# Antibody edits at a loop and helix surface of an IS200/IS605 transposase

A phenylalanine in a surface loop marks this site on an IS200/IS605 family transposase from the Bacteroidota/Chlorobiota group. The binder is an antibody Fv. All structures, and the effect of each edit, come from computational prediction and have not been measured.

Target: MPYTRLVLHAVWSVKERKPLMSKFNKDALCCHIREYATGKNIHLLNINGWLDHLHALISLSTDQNVATVMNLIKGESSYWANRNLFWAEHFGWQDDYFAVSVSRSHEERVYRYIENQEKHHRRKTYLDEYYEFIDRFKFENNLSKS

Starting design: VH: QVQLQESGPGLVKPSETLSLTCTVSGFPVSDALRHWVRQAPGKGLEWLGVILKGGITWYNTPFTSRLTISVDTSKNQFSLKLSSVTAADTAVYYCARGYDNYFDHWGQGTLVTVSS VL: EIVLTQSPDFQSVTPKEKVTITCRASQSVETFLHWYQQKPDQSPKLLIKHATTLVSGIPSRFSGSGSGTDFTLTINSLEAEDAATYYCQQAWDSPVTFGQGTKLEIK

In silico complex, binder last:
């Protein structure tokens, strides 16, 4: 039996970065995603968000990959959100997501960062956070592709 | 035309169950969030709870053990049951249609008095 | 839970005057703050949604402003029919809460 620790920090936004999520709807959606992940044997360590995006901390098993896990979570949560919650306009996720590996020494820090999304976004928009991640991890800017 | 109308007994004895029905017309009851709000005589508005489009319920904390909200899509109705009532539950009860964080249509309200 | 505090509790006003009602939230509700009018023996009627958006069919003399914790409902030229109690309401977080109300009377 292999010993693995593959943890990723995933971030994805509402289509067109529309600030559709009240704390009420965001909490309901995150609660559902936790239940769904459990039912699919996806080890979701934390999930939270703010107005227009979600963060998740996910431990991958050896038979899972990033694309499959992200497709399951985003696809089902979008379906559930539209079926169970009401939004000012049609709810949907952007096609893209951000995902990076998290070392064991950084897991607690990332966990707390995710937990405290309201605090982090008092003065910082998702777009500010997105560009910080792009710069830190040296990705190409993909916002125009959405 | 969207309309909501409360119906049910206007007098309920203490310790019994308050039961109200909201009859909806002008849209399918399943296509909106369904809320109950009450107003004690001379007082402000108090939110009781909501049933989400998929049937999940969210209740205000003081009512979690006593409140049941349900939907009957065949009759285009949703209902309130509040068990173990006391005089403190005397109020005008409103059903309301909600969207994201606001109530755009309200019933006319029905007074329910809890008295022996 | 989020407490909404309205000011004033009561105001006696003359027709044609400008009236301002405030609502302060105990924590930020962003723009998820709404205003209702309730006339005697009637159900509430939505006036303003999402802090600033005038609901279709509501007279343009009504307007809303603010975000975060401090919000204002303004009636620019009061009409006699505007005598009512006004409530602010948030549903940013559960439970949904209302302000205590502001009663306007005509002199």
């Amino acid at each position: 039996m292999p010993y693995t620790r593959l943890v990723l920090h995933a971030v994805w936004s509402v289509k067109e970065r529309k600030p559709l999520m009240s704390k009420f709807n965001k909490d309901a959606l995150c609660c559902h995603i936790r239940e769904y992940a459990t039912g699919k044997n996806i080890h979701l360590l934390n999930i939270n968000g703010w107005l227009d995006h979600l963060h998740a901390l996910i431990s991958l098993s050896t038979d899972q990959n990033v694309a499959t896990v992200m497709n399951l979570i985003k696809g089902e949560s979008s379906y559930w959100a539209n079926r169970n919650l009401f939004w000012a306009e049609h709810f949907g996720w952007q096609d893209d997501y951000f995902a990076v590996s998290v070392s064991r020494s950084h897991e607690e820090r990332v966990y707390r960062y995710i937990e405290n999304q309201e605090k982090h976004h008092r003065r910082k928009t998702y777009l500010d956070e997105y560009y910080e991640f792009i710069d830190r991890f040296k990705f190409e800017n993909n916002l125009s592709k959405s | 035309q969207v309309q909501l109308q409360e119906s049910g007994p206007g007098l309920v004895k203490p310790s019994e169950t308050l039961s109200l029905t909201c009859t909806v017309s002008g849209f399918p009851v399943s296509d909106a969030l369904r809320h109950w709000v009450r107003q004690a005589p001379g007082k402000g508005l108090e939110w009781l709870g909501v049933i989400l489009k998929g049937g999940i319920t969210w209740y205000n904390t003081p009512f979690t053990s006593r409140l049941t909200i349900s939907v009957d899509t065949s009759k285009n109705q949703f209902s309130l049951k509040l068990s173990s009532v006391t005089a403190a539950d005397t109020a005008v009860y409103y059903c309301a249609r909600g969207y994201d964080n606001y109530f755009d249509h309200w019933g006319q309200g029905t007074l329910v008095t809890v008295s022996s | 839970e989020i407490v909404l505090t309205q000011s004033p509790d009561f105001q006696s006003v003359t027709p044609k005057e400008k009236v301002t009602i405030t609502c302060r939230a105990s924590q930020s509700v962003e723009t998820f703050l709404h205003w209702y009018q309730q006339k005697p023996d009637q159900s509430p009627k939505l006036l303003i949604k999402h802090a600033t958006t005038l609901v279709s069919g509501i007279p343009s003399r009504f307007s809303g402003s603010g975000s975060g914790t401090d919000f204002t409902l303004t009636i620019n030229s009061l009409e006699a029919e505007d005598a009512a109690t006004y409530y602010c309401q948030q549903a940013w977080d559960s439970p949904v809460t209302f302000g205590q109300g502001t009663k306007l009377e005509i002199k």

Numbering is sequential along each chain. Binder residues are marked heavy-chain or light-chain, and all others belong to the target.

At the start, heavy-chain Leu33, Lys53 and Tyr99 gather around the loop phenylalanine, Phe86, while heavy-chain Trp58 lies against Phe24 and Ala28. The light chain covers Ser22 to Phe24 and reaches Trp50 and Leu51. Each mutant is built on and compared with the baseline, the best design so far.

## The Phe86 loop and the Ser22 to Phe24 segment

For binding to the target, heavy-chain p.Asp100Gly is predicted to be about neutral. The aspartate only grazes Ser22, Asn25, Phe86 and Ala88, and glycine grazes Phe86 and Trp87, so there is probably little side-chain interaction to lose. The edit is not kept.

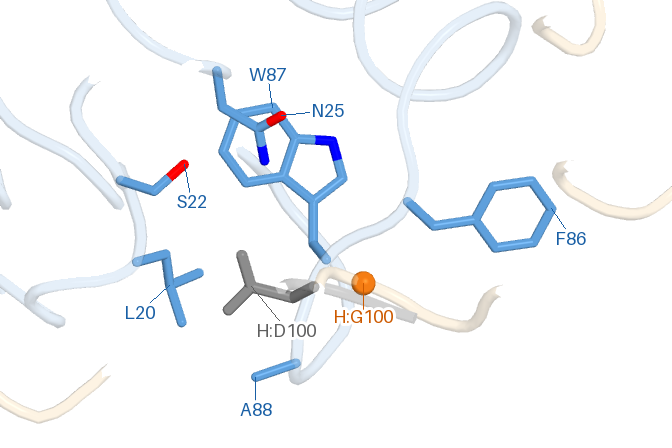
Heavy-chain p.Asp100Gly, with the old residue in gray, the new one in orange, and target residues including Asn25, Phe86 and Trp87 in blue. Here and below, any dashes link polar atoms that lie close in one sampled model; the text follows the consensus of the predictions, so the two can differ.

Light-chain p.Trp92Tyr is modelled as favorable for binding and enters the baseline. Tyrosine preserves the packing against Ser22 and Lys23 and the backbone hydrogen bonds with Lys23 and Phe24, but no longer reaches Trp50 or Leu51. Elsewhere, heavy-chain Asp100 gains a backbone hydrogen bond with Phe86 and light-chain His50 meets Ala88, while heavy-chain Lys53 loses hydrogen bonds. This mixed exchange does not clearly explain the gain.

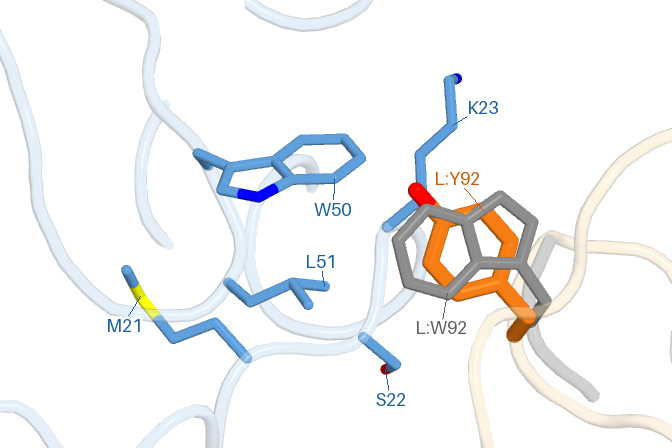
Light-chain p.Trp92Tyr beside target Ser22, Lys23, Trp50 and Leu51.

In brief, the prediction for heavy-chain p.Asp100Ile is far worse, and the edit is dropped. The aspartate's backbone bonds to Phe86, whereas the mutant cannot be placed reliably on the target. Since glycine is tolerated, the difficulty may be isoleucine's branched, nonpolar bulk.

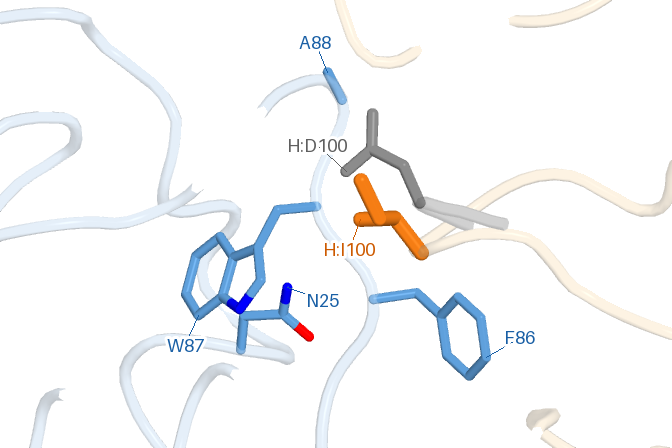
Heavy-chain p.Asp100Ile with target Asn25, Phe86, Trp87 and Ala88.

## Phe24 and the Trp50 and Leu51 patch

Against the baseline, heavy-chain p.Trp58Tyr + light-chain p.Glu30Gln raises predicted affinity, and both edits are carried forward. The smaller ring stays on Phe24 and gives up Ala28, while glutamine keeps Leu51 and leaves Trp50. Removing a charge beside this hydrophobic patch may help, but neither edit is tested alone.

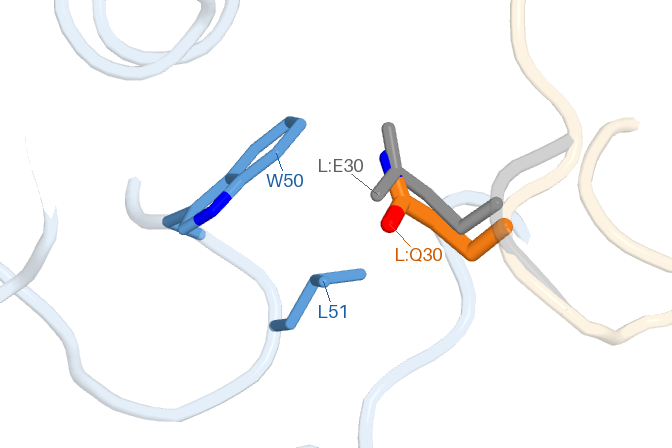
Light-chain p.Glu30Gln beside target Trp50 and Leu51.

The computed outcome of heavy-chain p.Asn101Leu for target engagement is essentially no change. Asparagine skims Phe24 and Asn25, and leucine settles against Phe24. The added hydrophobic contact brings no evident benefit, so asparagine stays.

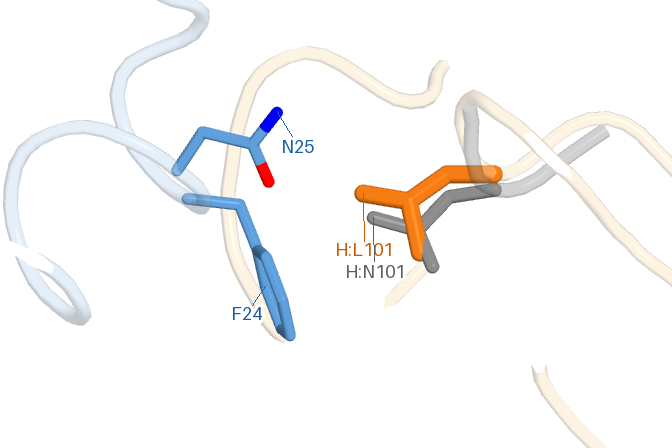
Heavy-chain p.Asn101Leu beside target Phe24 and Asn25.

In the model, heavy-chain p.Tyr99Val + light-chain p.Gln30Phe appears to leave the antibody worse at binding. Valine retains the tyrosine's contact with Phe86, and phenylalanine touches Trp50 as well as Leu51, but light-chain Phe32 loses Met21 and heavy-chain Lys53 loses its hydrogen bond to Arg83. The loss cannot be assigned to either edit, and both are dropped.

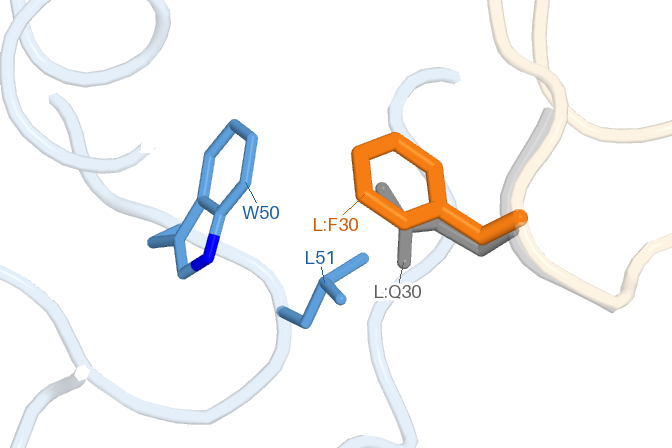
Light-chain p.Gln30Phe beside target Trp50 and Leu51.

## Light-chain CDR3 at Ser22 and Lys23

For binding, the reversion light-chain p.Tyr92Trp is predicted to be roughly neutral, and tyrosine stays. Tryptophan keeps the contacts along Ser22 to Phe24 and regains Trp50 and Leu51, while light-chain Phe32 loses Met21. Tyrosine's earlier advantage may therefore depend on the surrounding sequence.

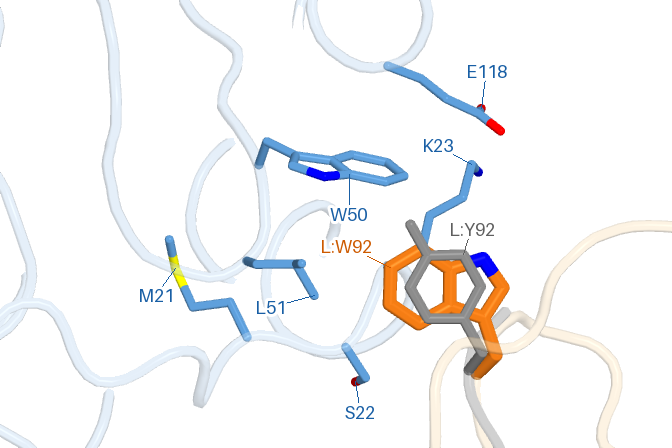
Light-chain p.Tyr92Trp with target Met21, Ser22, Lys23, Trp50 and Leu51.

Light-chain p.Tyr92Asp is computed to be strongly unfavorable for binding and is discarded. The backbone hydrogen bonds persist and another forms to the Lys23 backbone, but the packing against Ser22 and Lys23 disappears. Hydrogen bonding by a small, charged residue apparently cannot replace the ring's broad surface.

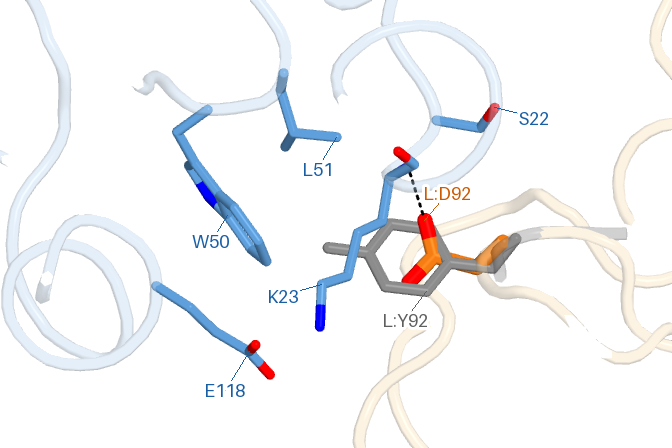
Light-chain p.Tyr92Asp with target Ser22, Lys23 and Glu118.

## Heavy-chain CDR2 at Asn84 and Phe24

In a word, the prediction for heavy-chain p.Gly54Met is neutral. Glycine's backbone hydrogen bond to Asn84 gives way to methionine packing against Arg83 and Asn84, possibly an even trade. The baseline keeps glycine.

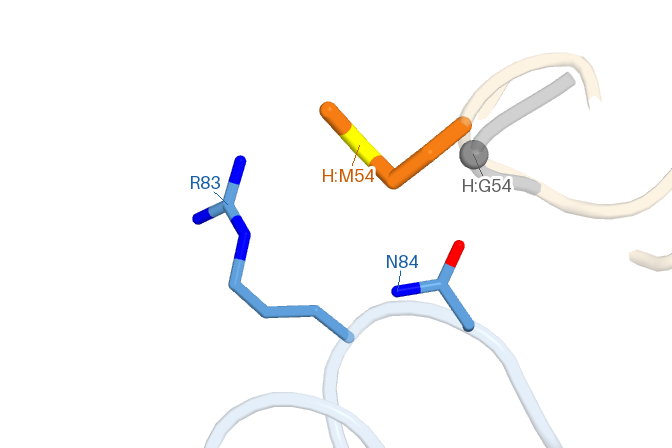
Heavy-chain p.Gly54Met beside target Arg83 and Asn84.

Relative to the baseline, heavy-chain p.Tyr58Glu lowers expected affinity and is not kept. Both side chains contact Phe24, but a flexible, charged glutamate is probably a poorer partner for a phenyl ring than another aromatic is.

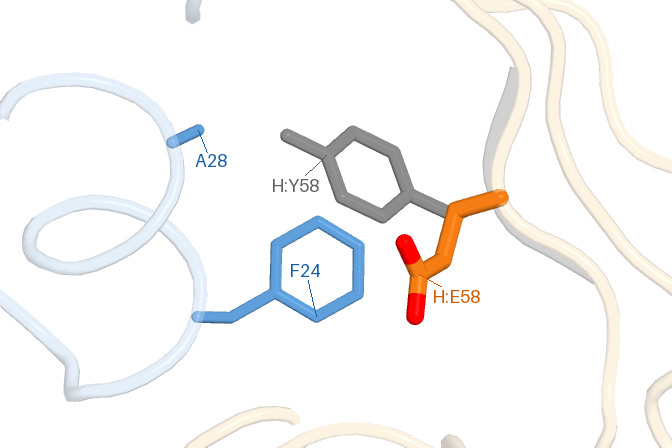
Heavy-chain p.Tyr58Glu beside target Phe24 and Ala28.

## Packing around Phe86, Met21 and Ser22

The modelled outcome of heavy-chain p.Tyr99Ser + light-chain p.Tyr92Trp for engagement is little change, and neither edit is retained. Serine only brushes Phe86, where tyrosine packs, and tryptophan again extends to Trp50 and Leu51. Because the tryptophan edit alone is about neutral on this baseline, the heavy-chain Tyr99 ring seems dispensable.

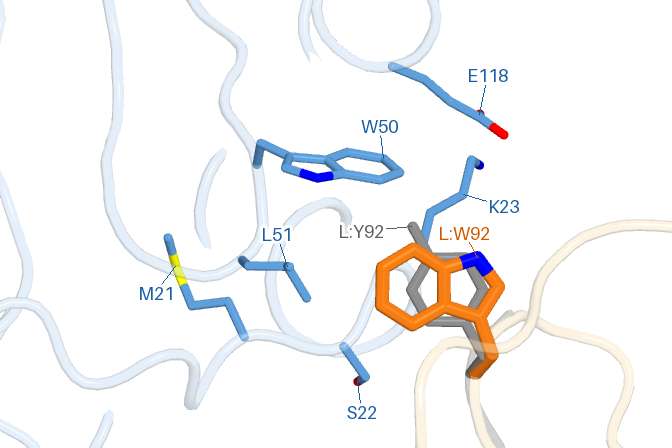
Light-chain p.Tyr92Trp in the double mutant, with target Ser22, Lys23, Trp50 and Leu51.

In the model, light-chain p.Phe32Leu appears to leave the antibody far worse at binding, and it is rejected. Phenylalanine rests on Met21 and Ser22, whereas the mutant yields no dependable bound arrangement to inspect. Leucine is also hydrophobic, which suggests that the ring's size or flatness matters.

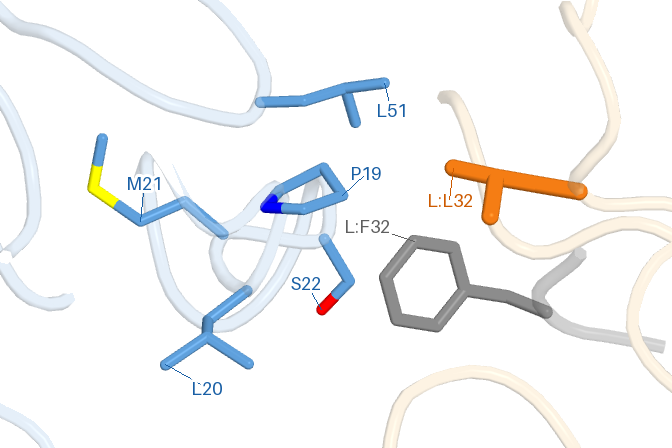
Light-chain p.Phe32Leu with target Pro19, Leu20, Met21 and Ser22.

For binding to the target, heavy-chain p.Leu33Gln is predicted to be beneficial, and it joins the baseline. Glutamine lies against Phe86 as leucine does, while heavy-chain CDR2 loses its Leu85 packing and its hydrogen bonds to Arg83 and Asn84. An amide can rest on a ring while tolerating solvent, but the contacts themselves do not explain the improvement.

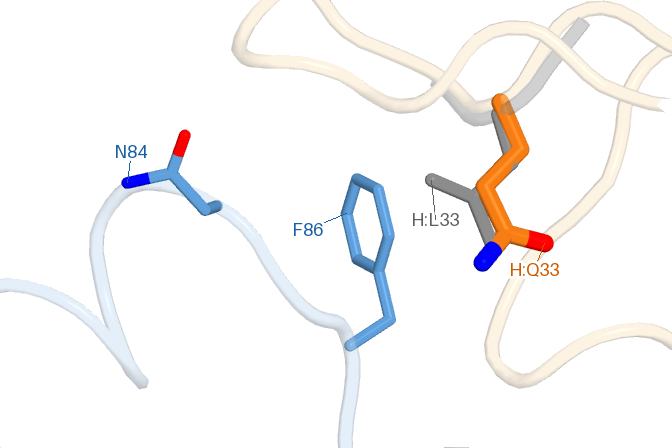
Heavy-chain p.Leu33Gln beside target Asn84 and Phe86.

## Charged side chains near Lys23 and Arg83

Heavy-chain p.Tyr99Val + light-chain p.Asp93Glu is modelled as about neutral for binding and is not adopted. Valine reduces the Phe86 packing to a glancing touch. Glutamate still contacts Lys23 but loses both the salt bridge to it and the proximity to the like-charged Asp27, effects that may cancel.

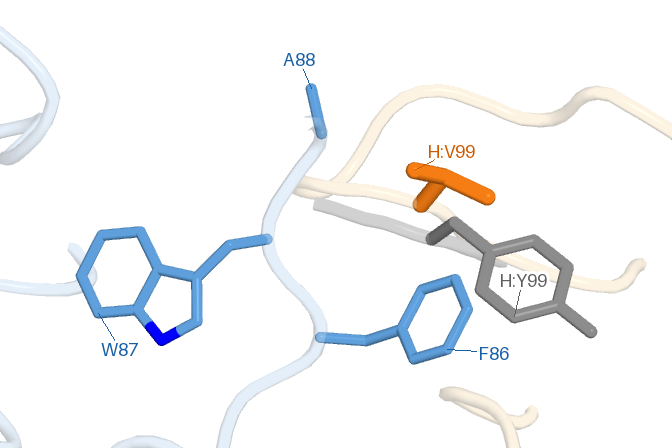
Heavy-chain p.Tyr99Val beside target Phe86, Trp87 and Ala88.

Summed up in a word, the prediction for heavy-chain p.Lys53Arg + light-chain p.Tyr92Trp is neutral, so the baseline stands. Arginine keeps Arg83 and Phe86 and exchanges Asn84 packing for a hydrogen bond to the Asn82 backbone. Tryptophan again adds Trp50 and Leu51 as light-chain Phe32 loses Met21. Both edits preserve side-chain character, which may be why little changes.

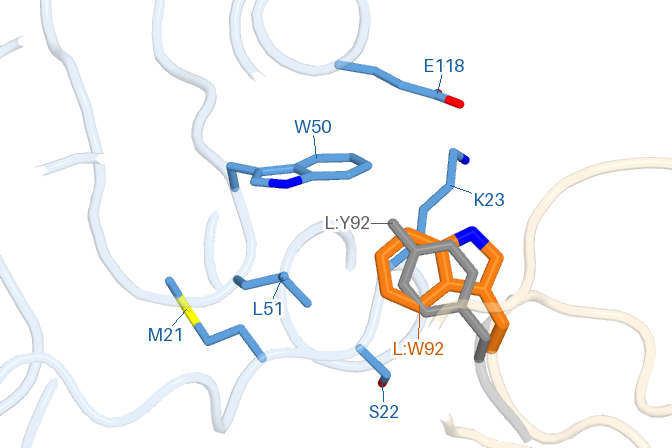
Light-chain p.Tyr92Trp near target Met21, Ser22, Lys23, Trp50 and Leu51.

## The light chain over Met21 to Lys23

Compared with the baseline, light-chain p.Phe32Asn sharply lowers predicted affinity and is dropped. Packing against Met21 and Ser22 shrinks to a faint contact with Ser22. Heavy-chain Asp100 also loses a hydrogen bond to Asn25, and heavy-chain Asn101 loses Phe24. With polar and aliphatic replacements both faring badly, the ring itself seems important.

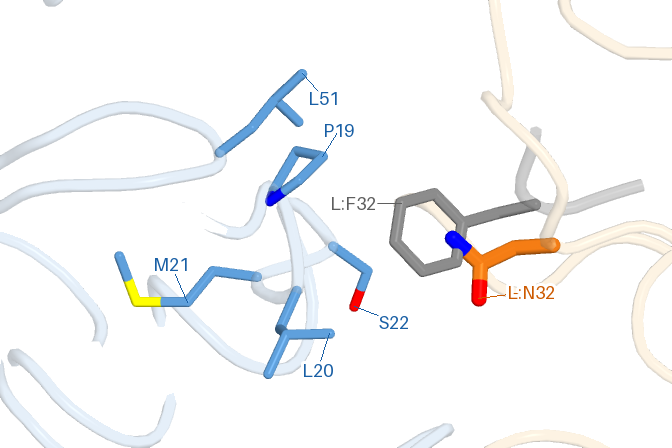
Light-chain p.Phe32Asn with target Met21, Ser22 and Leu51.

The computed outcome of light-chain p.Tyr92Leu for engagement is a loss, and tyrosine is retained. Leucine packs against Trp50 and Leu51 instead of Ser22 and Lys23, keeping the backbone bond with Lys23 but not Phe24. The antibody shifts, separating heavy-chain Gln33 from Phe86 and heavy-chain Ile56 from Trp80. An aromatic residue here may help to position both chains.

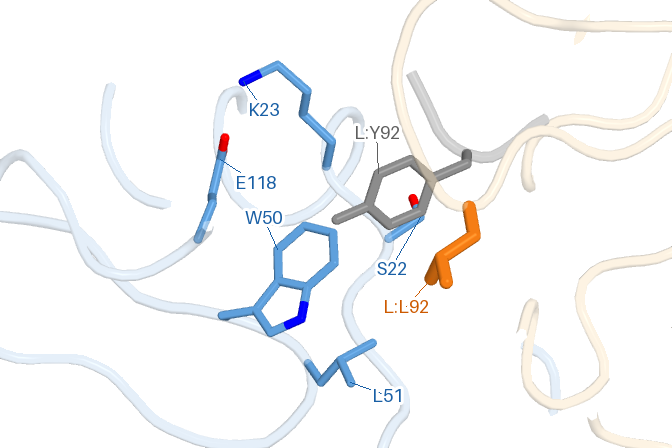
Light-chain p.Tyr92Leu with target Ser22, Lys23, Trp50 and Leu51.

## The whole interface

The best design carries heavy-chain p.Leu33Gln + heavy-chain p.Trp58Tyr + light-chain p.Glu30Gln + light-chain p.Trp92Tyr. It is predicted to bind far better than the starting design, with a confidently modelled interface.

Final design: VH: QVQLQESGPGLVKPSETLSLTCTVSGFPVSDAQRHWVRQAPGKGLEWLGVILKGGITYYNTPFTSRLTISVDTSKNQFSLKLSSVTAADTAVYYCARGYDNYFDHWGQGTLVTVSS VL: EIVLTQSPDFQSVTPKEKVTITCRASQSVQTFLHWYQQKPDQSPKLLIKHATTLVSGIPSRFSGSGSGTDFTLTINSLEAEDAATYYCQQAYDSPVTFGQGTKLEIK

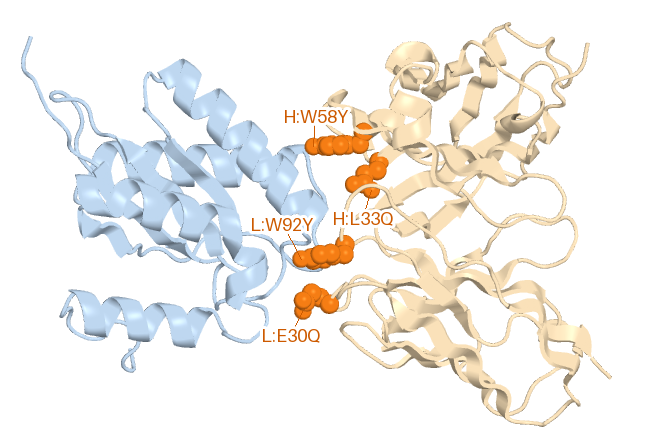
The final complex, with the target in pale blue, the binder in pale orange, and side chains that differ from the start as orange spheres.

Above all, the predictions favor aromatic cover along target Met21 to Phe24. This means light-chain Phe32 on Met21 and Ser22, and tyrosine or tryptophan at light-chain position 92, covering Ser22 and Lys23 while its backbone bonds to Lys23 and Phe24. They also favor glutamine over leucine at heavy-chain position 33, against Phe86. Heavy-chain Tyr58 on Phe24 and light-chain Gln30 beside Trp50 and Leu51 are favored as a pair.

Heavy-chain positions 53, 54, 99 and 101 and light-chain position 93 appear more permissive, although some of that evidence comes from double mutants. The predictions argue against non-aromatic residues at light-chain positions 32 and 92, glutamate at heavy-chain position 58, and branched bulk at heavy-chain position 100. Extra hydrophobic contact with Phe24, Trp50 or Leu51 does not by itself improve predicted binding.